# Reading a minibinder's interface with TV1259

The target is UPF0292 protein TV1259, from Thermoplasma: MMRRYRRKNSSIPIIVEGRNDLASLRKLSFYGEIIVFNRGISITSFSDEISNKYREVIILTDFDNKGSFLKDRFYGYLTGMGVYVDLYLWNFIRKHVPIRTVEELPAEFEREVEKEIQM

The starting design is a 91-residue minibinder: IKILNEMALLILELKKRFKKRLKESKDKERPKPATKKDKKIRKQLLKYAIQAKKDGENPSLVMILVEYASYFMVGAEDEEIDELEEEVYRQ

Predicted starting complex, target first:
């Protein structure tokens, strides 16, 4: 799944909540465009800026209640503006990985490998 | 020995080889493409993942290990890898 989305990210941007999330995705070999949500403007204004530039986006907001709410707002606004919104990676990570943020993903992977070896 | 332990050891080897390919790359941000040996290690890891699911290991844990390993496979295009991944994701 991650390999598929690294490939997709070569042409489709990923929207994240913070600069630390961007840095974490770079550590995981996501080399495409990653857009950090600008909290200096409304969700509607940010979505409008996205719709002027992109026809499809991948959403990777935080996996807690706040991030889930933001994901749903982006989905509603961007879909209404004619942008295809890919939520599959968000749902996949939330299903399998016990983290609250994209920032945590590299450390959680390392932690799990270390646990399996230290026995 | 747990099959998850075997998967983790293969991940560490892929990680070590990835770091070497990154060091050897002109572009310090992007490693040289995965080699035949890297693909062989990836195939073995995916076969272990399939067996781990059959053995009743935690599916989310198996997927965490499979997905972590995937980031070390930059430049890996292989029909057998794609088939094995499809079988791992079959749920």
């Amino acid at each position: 799944m991650m390999r598929r989305y690294r490939r997709k990210n070569s042409s489709i941007p990923i929207i994240v909540e913070g600069r630390n999330d961007l840095a974490s995705l770079r550590k995981l070999s996501f080399y495409g465009e990653i857009i950090v949500f600008n909290r200096g403007i409304s969700i509607t204004s940010f979505s409008d800026e996205i719709s002027n530039k992109y026809r499809e986006v991948i959403i990777l907001t935080d996996f807690d209640n706040k991030g889930s709410f933001l994901k749903d707002r982006f989905y509603g606004y961007l879909t209404g503006m004619g942008v295809y919104v890919d939520l599959y990676l968000w749902n996949f990570i939330r299903k399998h990985v016990p983290i609250r943020t994209v920032e945590e993903l590299p450390a959680e992977f390392e932690r799990e490998v270390e646990k399996e070896i230290q026995m | 020995i747990k099959i998850l332990n075997e998967m983790a050891l293969l991940i560490l080897e892929l990680k070590k080889r990835f770091k070497k390919r990154l060091k050897e790359s002109k572009d310090k941000e992007r490693p040289k493409p995965a080699t035949k040996k890297d693909k062989k290690i990836r195939k073995q890891l995916l076969k272990y993942a399939i067996q781990a699911k059959k053995d009743g290991e935690n599916p989310s844990l198996v997927m965490i290990l499979v997905e972590y390993a995937s980031y070390f496979m930059v430049g890996a295009e292989d029909e057998e890898i794609d088939e094995l991944e499809e079988e791992v994701y079959r749920q």

The site is mostly helical. Binder helix 1 lies along the target's E110, V113, E116 and I117. Helix 3 reaches from target H96 and F92, past F109, to L28 and the target's N-terminus. Helix 4 brings acidic side chains to target R3, and a binder loop meets target Y31.

All structures and outcomes here are predictions from a modeled interface, not measurements. Each mutant is built on and compared with the current lead, the best design so far.

## Around the target's N-terminus, F92 and V113

Would E67→D make the binder better? Binder E67 hydrogen-bonds to the backbone of target M1 and M2 and rests against both, as well as F92.

Result: Probably not; it looks worse. D67 keeps the same partners, but binder I64 loses target H96. Aspartate is one carbon shorter, so holding those bonds may pull helix 3 into a less comfortable position.

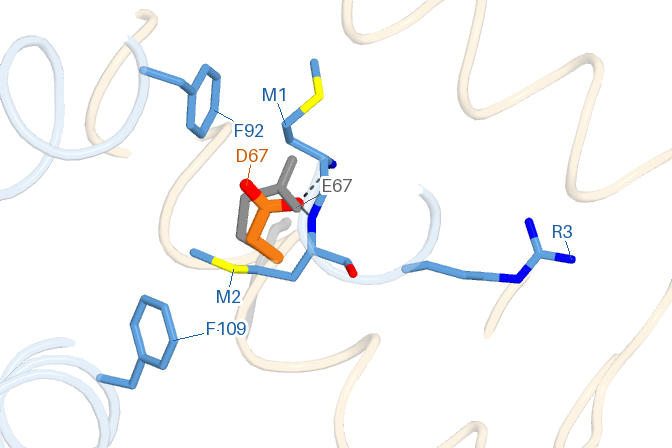
E67→D near target M1, M2 and F92, with the old side chain gray, the new one orange and target residues blue. Dashes in these pictures mark polar contacts in a single prediction; only those that persist from model to model count as bonds in the text.

Is A8→W with M63→L better, worse or equivalent? Binder A8 sits against target V113 and I117, and M63 against target F92 and H96.

Result: A far worse binder, by prediction. The complex cannot be modeled reliably, so its contacts are unknown. Tryptophan may be too big for alanine's space, but neither change is tested alone.

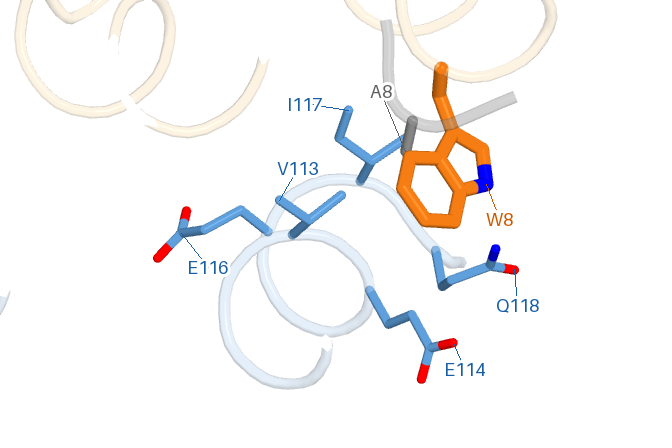
A8→W beside target V113, E116 and I117.

Does M63→Y cost any binding? This time the methionine facing target F92 and H96 changes by itself.

Result: No, it gains predicted binding and becomes the current lead. Y63 touches the same two residues, and its ring plausibly suits their flat side chains better than a flexible methionine does. Binder Y71 also gains target M2, F109 and a backbone hydrogen bond to S29, while binder Y89 loses its bond to target M1.

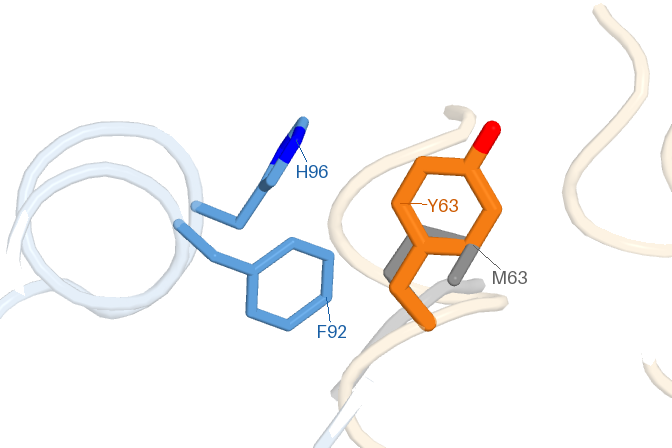
M63→Y beside target F92 and H96.

Would Y89→W improve the binder? In the current lead, Y89 on helix 4 leans on target F92.

Result: Probably not; it looks worse. W89 keeps F92 and adds target M1, so the contacts do not explain the decline.

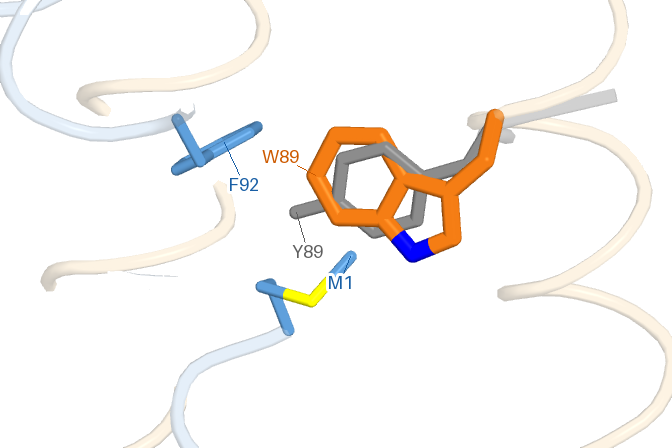
Y89→W beside target M1 and F92.

## Along helix 3

Does pairing Y68→E with Y71→W give a better, worse or equivalent binder? Binder Y68 covers target F109, E110 and V113. Y71 touches target M2, L28, F30 and F109, and its backbone hydrogen-bonds to S29.

Result: Predicted to be far worse. E68 still reaches F109 and V113, but W71 keeps only L28. A negative charge on that greasy patch, close to target E110, is probably unwelcome, and tryptophan may fit poorly. Either could be responsible.

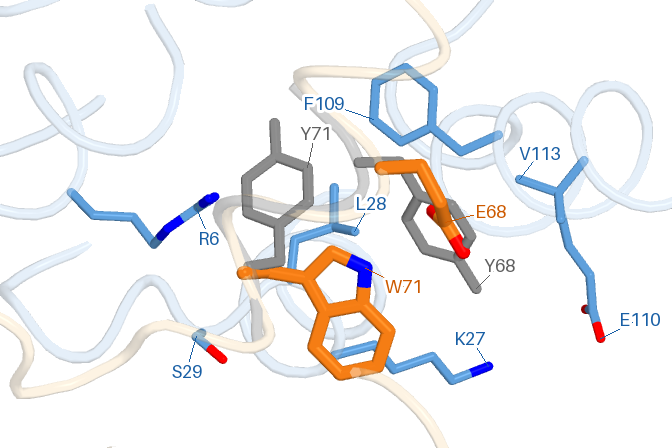
Y71→W and Y68→E with target L28, F109, E110 and V113.

Does S60→T cost anything at the interface? Binder S60 nestles against target H96 and hydrogen-bonds to it.

Result: Yes, a great deal of predicted binding is lost. T60 still touches H96, but the hydrogen bond is gone, and binder A8 and I64 lose target V113 and V97, respectively. The extra methyl group may turn the hydroxyl away and nudge the whole binder.

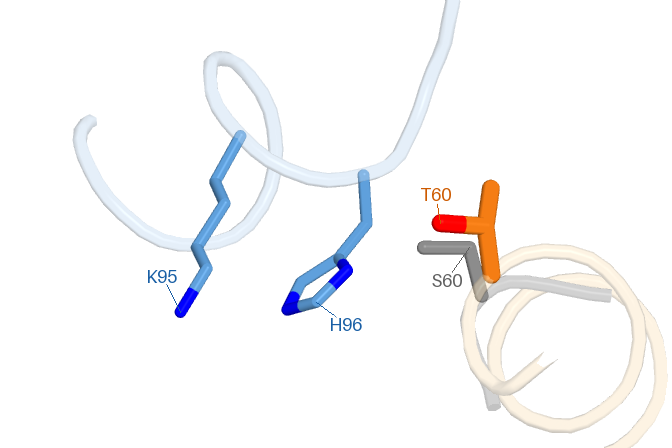
S60→T beside target K95 and H96.

## The loops near target Y31 and the adjoining helices

Would E29→I make a better binder? E29 lies in a binder loop and hydrogen-bonds to target Y31 through its backbone.

Result: Probably not; it looks much worse. No dependable structure of the complex emerges. A side chain can influence a backbone contact, so perhaps the branched, nonpolar isoleucine reshapes the loop.

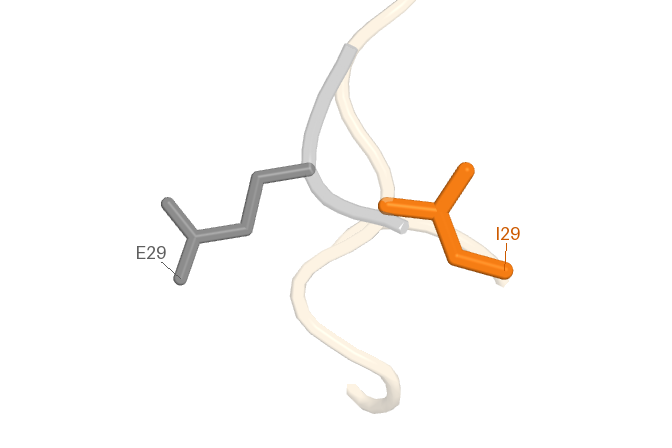
E29→I, with no target residue close enough to be drawn.

How does F18→I with Y63→F compare: better, worse or equivalent? Binder F18, on helix 1, only grazes target S29 and Y31, while Y63 lies against target F92 and H96.

Result: A worse binder is expected. I18 makes no lasting contact with the target, and F63 keeps both partners. The tyrosine hydroxyl may matter, or F18 may support the binder's own fold; this pair cannot tell us which.

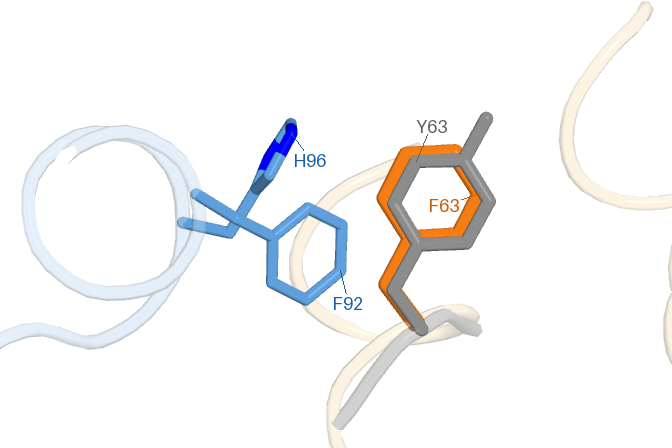
Y63→F beside target F92 and H96.

Is there a cost to combining L65→A and V74→Y? Binder L65, on helix 3, touches target V113, and V74, in a loop, touches target Y31.

Result: Yes, predicted binding falls sharply. The binder's placement is too uncertain to read contacts from. Alanine could leave a gap, or tyrosine could crowd Y31.

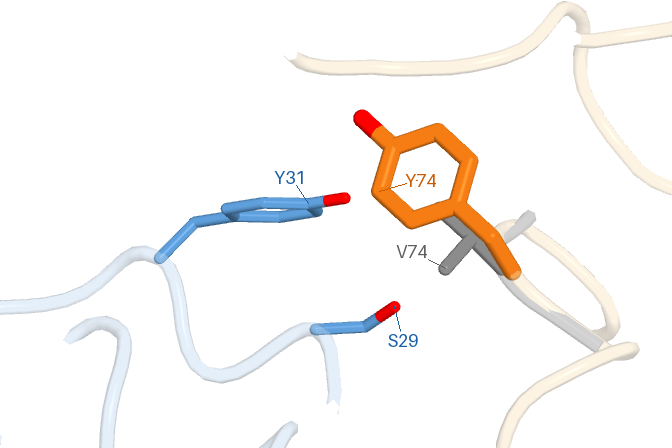
V74→Y beside target S29 and Y31.

## The flanks at helices 1 and 4

Would N5→K together with D82→E make the binder better? Binder N5 hydrogen-bonds to the backbone of target E116, and D82 forms a salt bridge with target R3.

Result: Probably, yes, and both changes join Y63 in the current lead. K5 lies along target E116 and I117 and hydrogen-bonds to the I117 backbone. E82 pairs with both R3 and R7 of the target. Longer reach may help on either flank, though the two effects are not separated here.

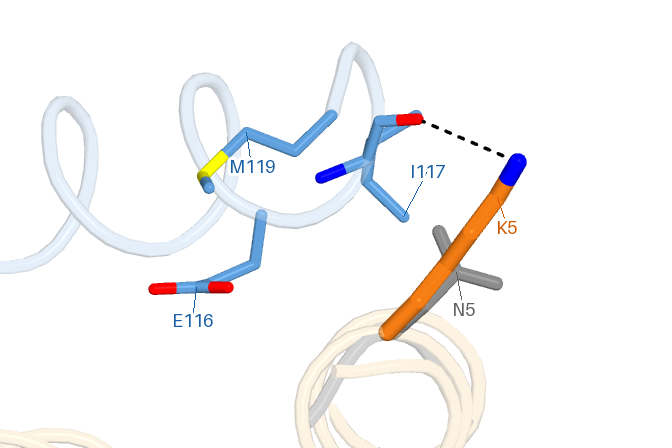
N5→K beside target E116, I117 and M119.

Is I81→V better, worse or equivalent? Binder I81, on helix 4, just brushes target R3.

Result: Predicted to be equivalent, so the current lead stands. V81 brushes R3 too, and trimming a methyl group from so marginal a contact probably matters little.

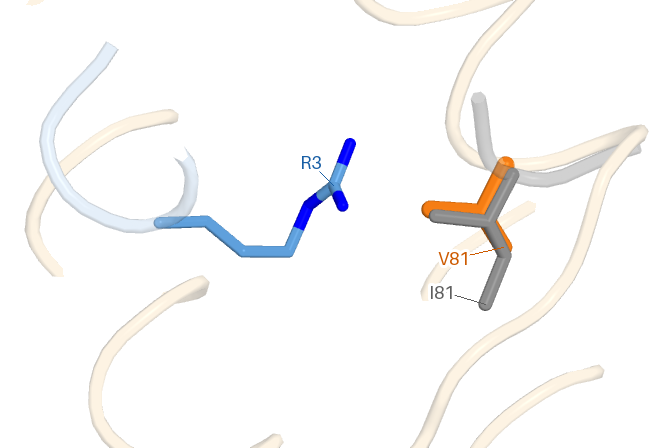
I81→V near target R3.

## Around target V113, L28 and the arginines

Do L12→W and S70→Q together cost any binding? Binder L12 sits against target V113 and I117. S70 hydrogen-bonds to target R6 through both its side chain and its backbone.

Result: Yes, binding is predicted to weaken. W12 keeps only I117, and Q70 gives up the R6 bonds to rest against target R3. Both replacements are larger, and either may overfill its space.

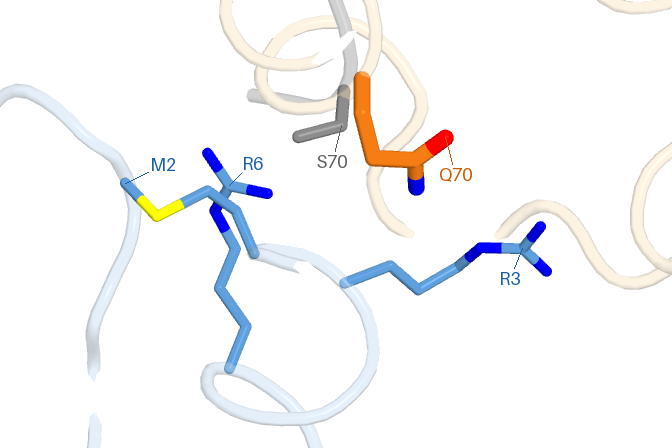
S70→Q among target M2, R3 and R6.

Would L65→M plus Y71→F be an improvement? Binder L65 touches target V113. Y71 now contacts target M2, R6, L28 and F109, with its backbone bonded to S29.

Result: Probably not; it looks worse. M65 trades V113 for target E116, which binder K5 no longer touches. F71 keeps L28, F109 and the S29 bond but loses M2 and R6. The shifted methionine, the missing hydroxyl or both could account for the drop.

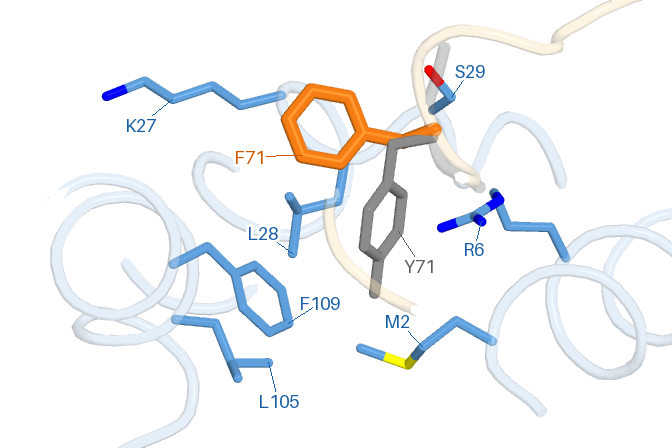
Y71→F among target M2, R6, L28, S29 and F109.

Where does G75→N land: better, worse or equivalent? G75 sits in a binder loop and has no persistent contact with the target.

Result: Equivalent, as computed, and the change is not kept. N75 finds no steady partner either, which suggests that this spot simply has room for asparagine.

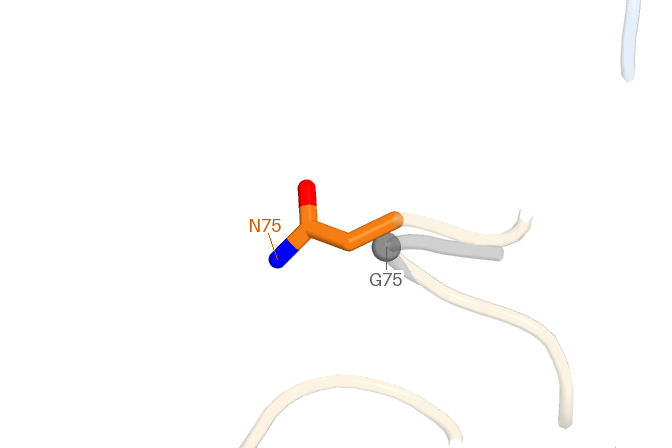
G75→N, with no target residue near enough to be drawn.

Does L61→A with E82→V cost us anything? Binder L61 skims target E112, K115 and E116, while E82 makes salt bridges with target R3 and R7.

Result: No cost; predicted binding holds, and the current lead stays as it is. A61 remains at the fringe, and V82 loses both salt bridges, only grazing R3. Those bridges may be worth little, as is common near solvent, unless L61→A offsets their loss. This hints that N5→K mattered more in the earlier gain, without proving it.

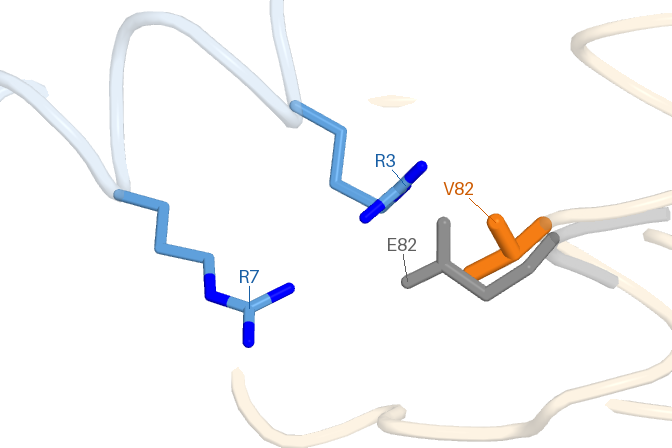
E82→V near target R3 and R7.

Would Y71→V make the binder better? The tyrosine spans target M2, R6, L28 and F109, and its backbone hydrogen-bonds to S29.

Result: Probably, yes, and this mutant becomes the current lead. V71 keeps just L28 and the S29 bond, and binder L65 loses target V113. The contacts alone do not explain the gain. Perhaps a compact side chain settles against L28 with less strain than an aromatic ring.

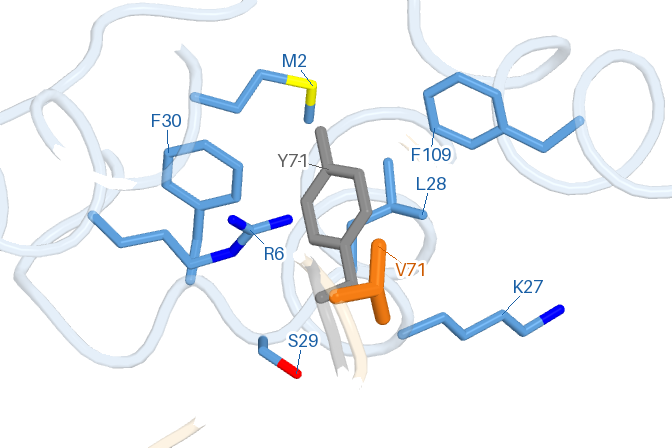
Y71→V among target M2, R6, L28, S29 and F109.

## The whole interface

The best design of the series carries N5→K, M63→Y, Y71→V and D82→E. It is predicted to bind far better than the start, and its interface is modeled with confidence.

Its sequence is: IKILKEMALLILELKKRFKKRLKESKDKERPKPATKKDKKIRKQLLKYAIQAKKDGENPSLVYILVEYASVFMVGAEDEEIEELEEEVYRQ

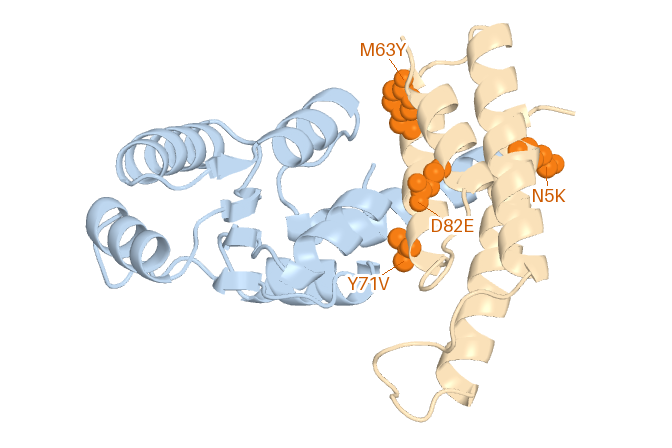
The final complex, with the target pale blue, the binder pale orange and the side chains that differ from the start as orange spheres.

The predictions favor a largely nonpolar face over target F109, V113 and I117, supplied by binder A8, I11, L12, I64 and Y68. They prefer tyrosine to methionine at binder position 63, against target F92 and H96, but compact valine to tyrosine at 71, against target L28.

Around that core, they favor polar side chains of just the right size: serine at 60 for target H96, glutamate at 67 for the target's N-terminal backbone, and probably serine at 70 for target R6. Lysine at 5 and glutamate at 82 are favored as a pair, though the salt bridges from 82 appear dispensable. Binder positions 61, 75 and 81 tolerate the replacements tried.

The predictions argue against even conservative swaps such as S60→T and E67→D, and against isoleucine at binder position 29. They also discourage adding bulk for its own sake: every mutant that introduces tryptophan fares worse, although only Y89→W tests it alone.